Nanobody design against a lipocalin-like protein from Ignavibacteria

This site on the lipocalin-like domain-containing protein centres on an acidic loop whose other residues are small. A binder has to cover that loop without leaving its carboxylates and backbone groups stripped of water and short of partners. All structures and outcomes here are computed, with each change judged from a predicted complex rather than measured.

Target sequence: MKRNKFLIVLLILATILAGCSKDDNPTSSSGDELVGTWVLTKIILISLGNTELNPAQVGFSGTIIMKSDRTFSATFTDADGPSTDSGTWSAANGKLTLKSSSGDTQVWPYGLSGNKLTIETNLEIPNLGNIPVRLEFTKQ

Starting nanobody: DVQLQESGGGLVQAGGSLRLSCAASGSVSSFSSMGWWRQAPGKEREFVARIKNSGDILLADSVKGRFTISIDSAENTLALQMNRLKPEDTAVYYCFARSTRVYWGQGTQVTVSS

Numbering is sequential along each chain, not an antibody scheme. The target loop runs from D78 to G81, with P82 following and E124 nearby. Replacements are always in the binder and are compared with the baseline, the best design so far.

Trial 1. L58G+T100Q changes a CDR2 leucine resting on target P82 and a CDR3 threonine grazing target E124. Binding is computed to weaken, and the baseline stays. No reliable pose emerges. Glycine cannot cover the proline ring, a plausible cost, though the glutamine may share the blame.

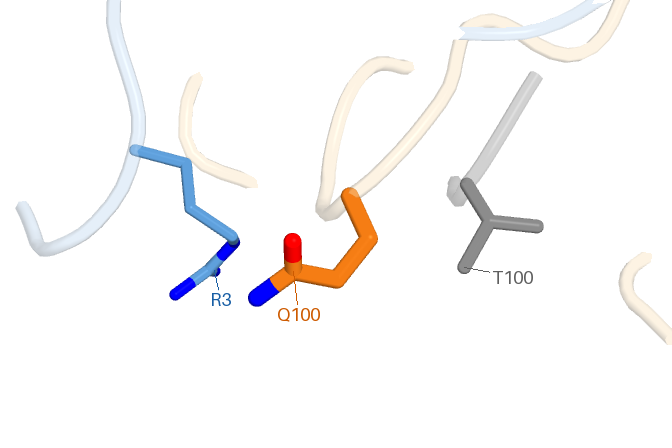
T100Q near target R3, with the old side chain gray, the new one orange and target residues blue. Throughout, dashed lines are the polar contacts of just the one model drawn; the text goes by what most predictions agree on, which may be fewer bonds.

Trial 2. R50N+V102H replaces the CDR2 arginine that lies against target D80 and hydrogen-bonds to its backbone, and the CDR3 valine that touches target A79 and makes a backbone hydrogen bond to E124. Honestly, the prediction looks like a step backward, and the pair is dropped. The placement is uncertain. Asparagine gives up reach and charge beside an acid, while histidine brings polarity to a methyl group.

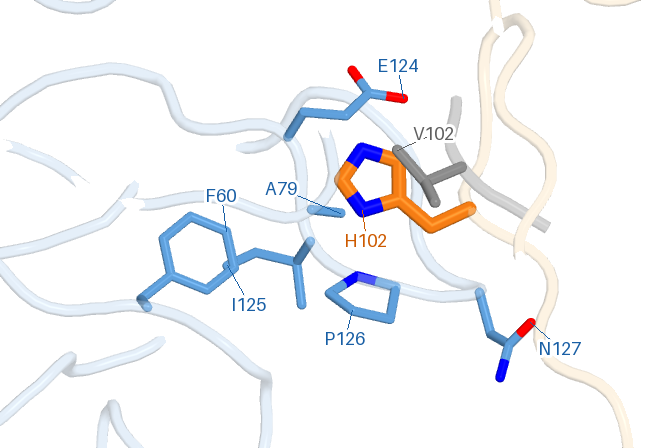
V102H with target F60, A79, E124 and P126.

Trial 3. R50A+T100L alters the same arginine on target D80 and the threonine at the edge of target E124. The modelled interaction loses strength against the baseline, which stands. No dependable complex results, perhaps because alanine, like asparagine, cannot reach the loop backbone.

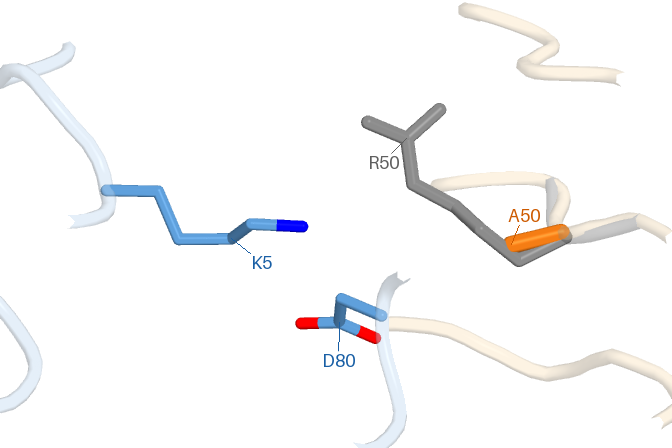
R50A overlaid on the baseline pose, with target K5 and D80.

Trial 4. T100Y+V102Q changes the two CDR3 residues beside target E124, the valine also meeting target A79. Predicted binding strength shrinks, so neither is kept. The pose is unresolved. Glutamine may be too polar for the alanine, or tyrosine too bulky for its position.

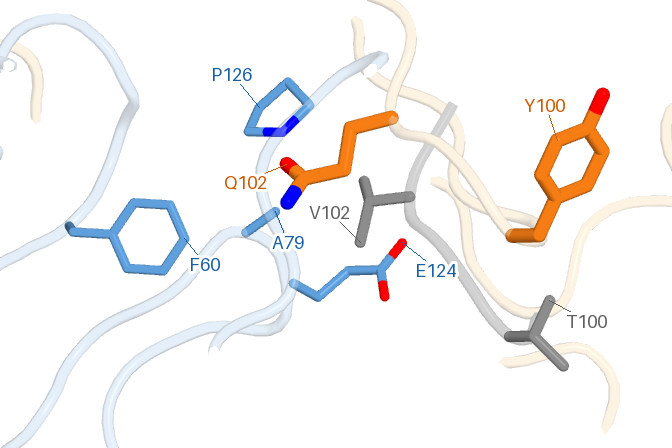
T100Y+V102Q with target F60, A79, E124 and P126.

Trial 5. R50K+F96Y replaces the arginine on target D80 and the CDR3 phenylalanine against target A79. Binding is computed to be far tighter, and this becomes the baseline. In a shifted pose, K50 hydrogen-bonds to target S83 and the backbone of D80 and P82. Y96 lies against target D80, hydrogen-bonding to both side chain and backbone. Binder R101 trades a hydrogen bond to target N127 for a salt bridge with E124, binder W37 reaches target F60, and binder R98 loses its bridge to target D78. The amine and hydroxyl probably satisfy the loop's polar groups better, but their contributions cannot be separated.

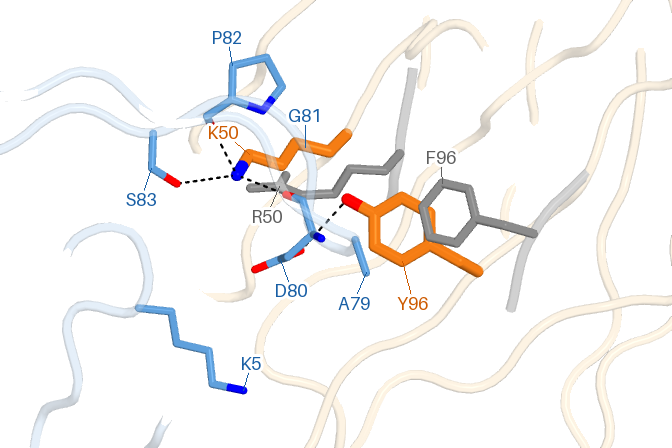
R50K+F96Y with target A79, D80, G81, P82 and S83.

Trial 6. K52G+R98K changes a CDR2 lysine with no lasting target contact and the CDR3 arginine salt-bridged to target D80. The mutant looks like an improvement in the model, and both replacements carry forward. K98 keeps the bridge, G52 makes no steady contact, and binder W37 now meets target D78. Such similar contacts do little to explain the gain.

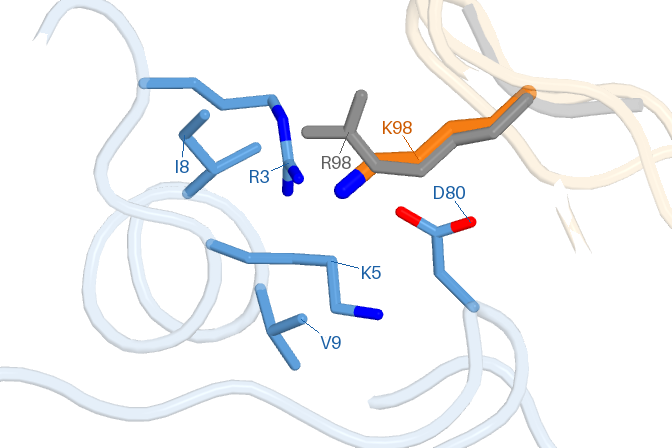
R98K with target D80, R3 and K5.

Trial 7. L58T+Y96S replaces the leucine on target P82 and the tyrosine hydrogen-bonded to target D80. The predicted interaction loses a great deal of strength, and the baseline is retained. There is no trustworthy pose. Serine has a hydroxyl but probably cannot deliver it to the aspartate, and threonine offers the proline less nonpolar surface.

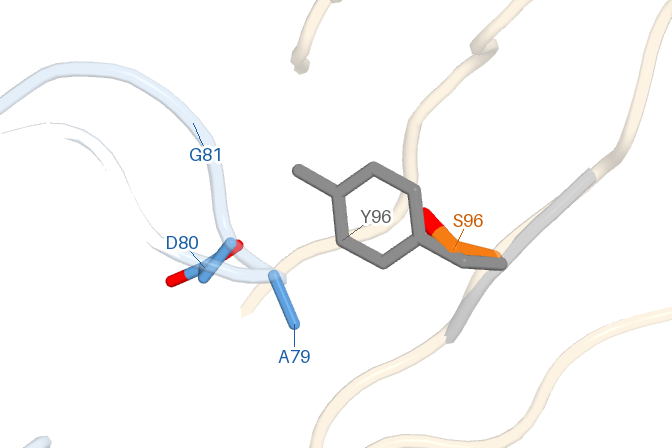
Y96S overlaid on the baseline pose, with target A79, D80 and G81.

Trial 8. D56R+R101L changes a CDR2 aspartate, currently without a steady partner, and the CDR3 arginine bridging to target E124. Predicted binding strength persists at about the same level, so the baseline stays. The binder adopts a different pose, however. R56 forms salt bridges with target D80 and E124, while L101 settles against target F72, D85, L98, K99 and S100. The tie therefore says little about how either replacement suits the baseline arrangement.

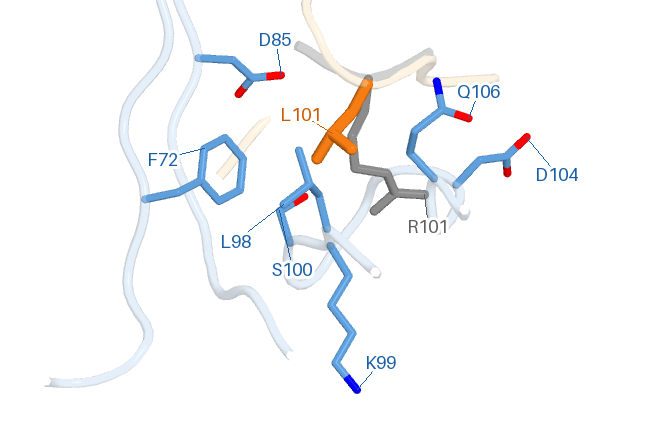
R101L, with the old binder overlaid on the new pose, among target F72, D85, L98, K99 and S100.

Trial 9. R101N+V102R replaces the arginine paired with target E124 and the valine touching target A79 and E124. Computed binding is much weaker, and the variant is set aside. No convincing pose is found. Moving the positive charge along by one residue may fail because it lands where the alanine favors a nonpolar neighbour.

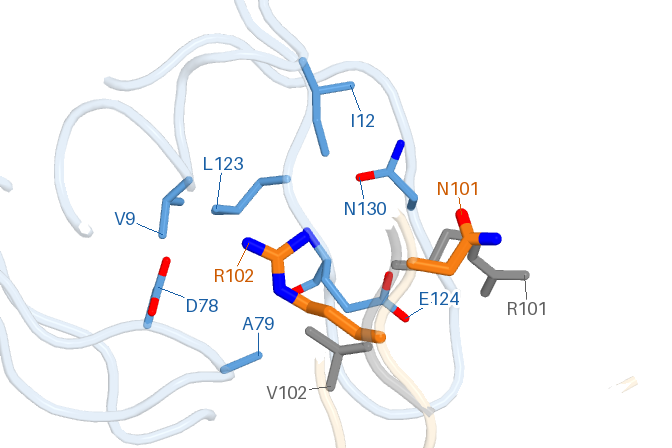
R101N+V102R overlaid on the baseline pose, with target D78, A79, L123 and E124.

Trial 10. Y96F+R101N alters the tyrosine bonded to target D80 and the arginine bridged to target E124. This looks like a long step backward in the prediction, leaving the baseline in place. The complex is poorly defined. Phenylalanine lacks the hydrogen-bonding hydroxyl, but R101N also appeared in trial 9 and could be responsible.

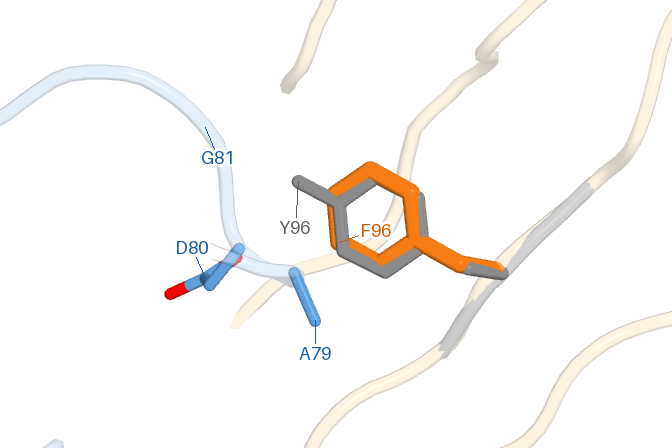
Y96F overlaid on the baseline pose, with target A79, D80 and G81.

Trial 11. L58I+Y96F changes the leucine on target P82 along with the same tyrosine on target D80. The modelled interaction falls far below the baseline and is not pursued. Again no pose is reliable. With R101 intact and only an isomer swapped in at 58, suspicion of the missing hydroxyl grows, although isoleucine's branching could matter.

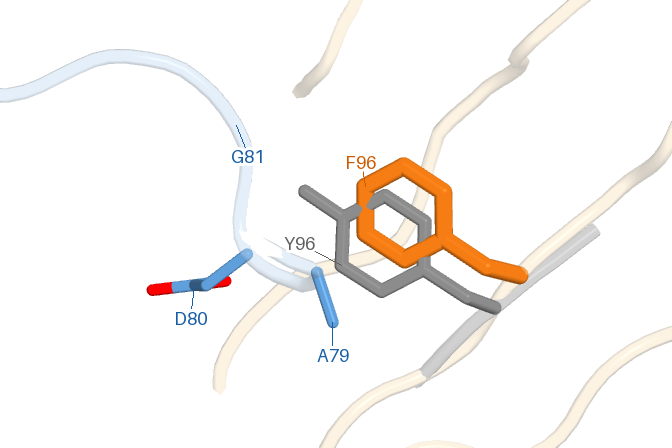
Y96F with target A79, D80 and G81.

Trial 12. S33P+Y96W replaces a CDR1 serine and the tyrosine, both hydrogen-bonded to target D80. Expected binding strength shrinks sharply, and the baseline holds. The binder finds no settled position. Proline cannot donate a hydrogen bond, and tryptophan's donor sits on a bulkier ring with different geometry, so the aspartate may lose both partners.

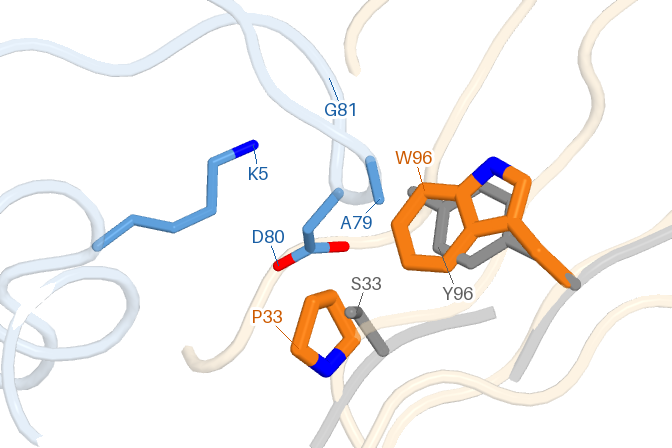
S33P+Y96W overlaid on the baseline pose, with target K5, A79, D80 and G81.

Trial 13. Y96K+T100N changes the tyrosine on target D80 and a threonine that now has no consistent contact. Binding is computed to be far weaker, so both are discarded. No credible pose remains. Lysine complements the acid's charge but lacks a rigid ring, and might repel binder K50 and K98.

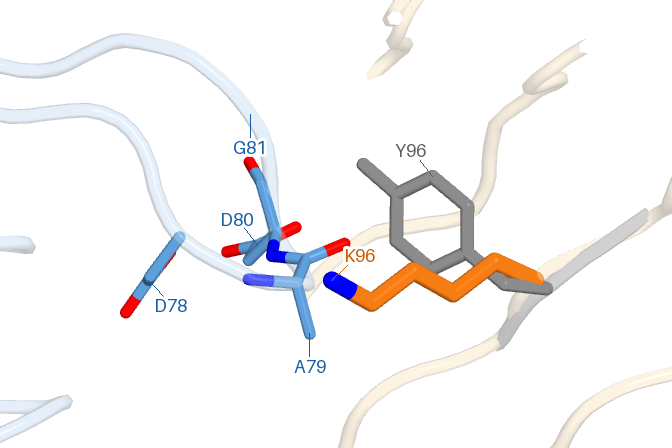
Y96K overlaid on the baseline pose, with target D78, A79, D80 and G81.

Trial 14. S54T+V102W replaces a CDR2 serine without a stable contact and the valine against target A79 and E124. The modelled mutant looks like an improvement and becomes the baseline. W102 spans target A79, D80 and E124, and framework W104 gains a hydrogen bond to target E124. Binder R101 loses its salt bridge and binder W37 leaves target T77. T54 has no steady contact, so tryptophan is the likelier contributor, perhaps supplying a broad nonpolar face that histidine, glutamine and arginine do not.

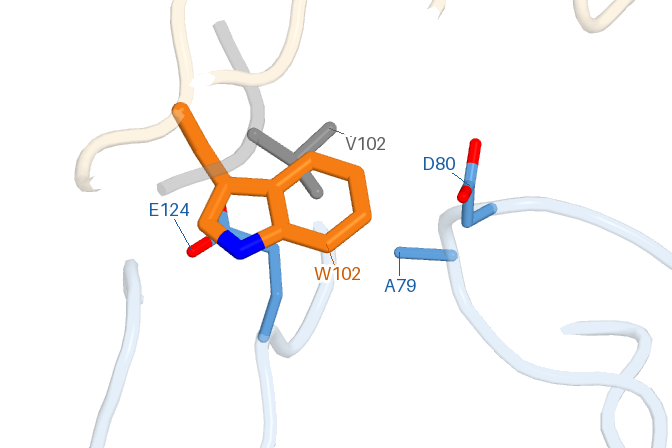
V102W with target A79, D80 and E124.

Trial 15. S33A+Y96R changes the serine and tyrosine that hydrogen-bond to target D80. The predicted interaction loses much of its strength, and the baseline is kept. The pose cannot be trusted. Alanine removes a donor, and arginine, like lysine, may be a poor substitute for the phenol ring.

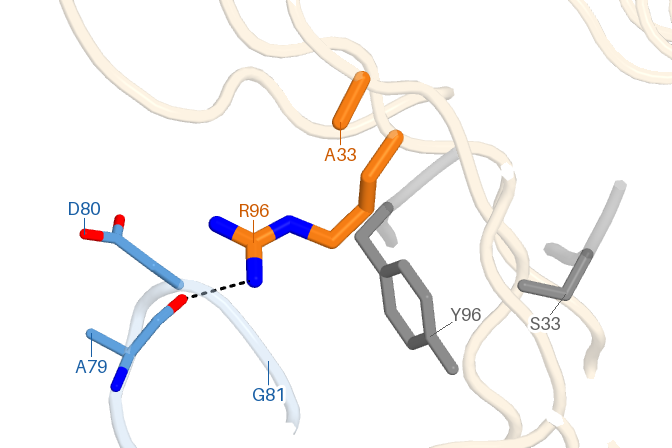
S33A+Y96R with target A79, D80 and G81.

The best design overall comes from trial 14 and carries R50K+K52G+S54T+F96Y+R98K+V102W. Its interface is confidently modelled, and its predicted binding is far stronger than the start's.

Final nanobody: DVQLQESGGGLVQAGGSLRLSCAASGSVSSFSSMGWWRQAPGKEREFVAKIGNTGDILLADSVKGRFTISIDSAENTLALQMNRLKPEDTAVYYCYAKSTRWYWGQGTQVTVSS

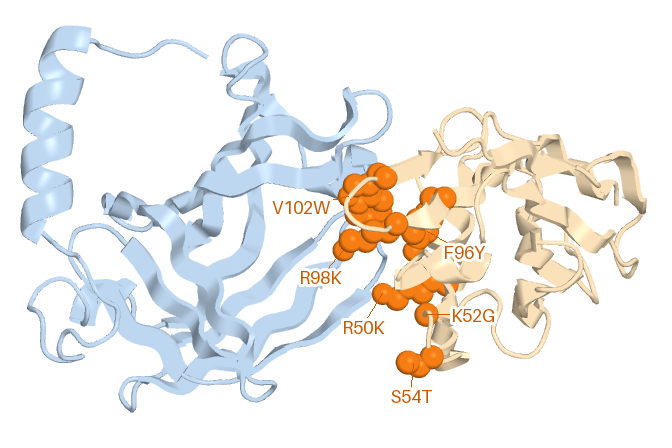
The final complex, with the target pale blue, the binder pale orange and side chains differing from the start as orange spheres.

The predictions favor surrounding target D80 with complementary partners: hydroxyls at binder S33 and Y96, a long donor at K50 for its backbone, and a positive charge at K98. Around these, they favor broad nonpolar surfaces. Binder W102 and W104 cover target A79 and E124, W37 meets target G59, F60, D78 and A79, and F47 and L58 enclose target P82. The salt bridge from binder R101 appears dispensable.

The predictions argue against replacing Y96, even with another aromatic or a cation, and against short side chains at 50, polar ones at 102, or changes to S33 and L58. No replacement at 100 appears in an improved design. Because every trial pairs two replacements, these preferences remain inferences about the individual positions.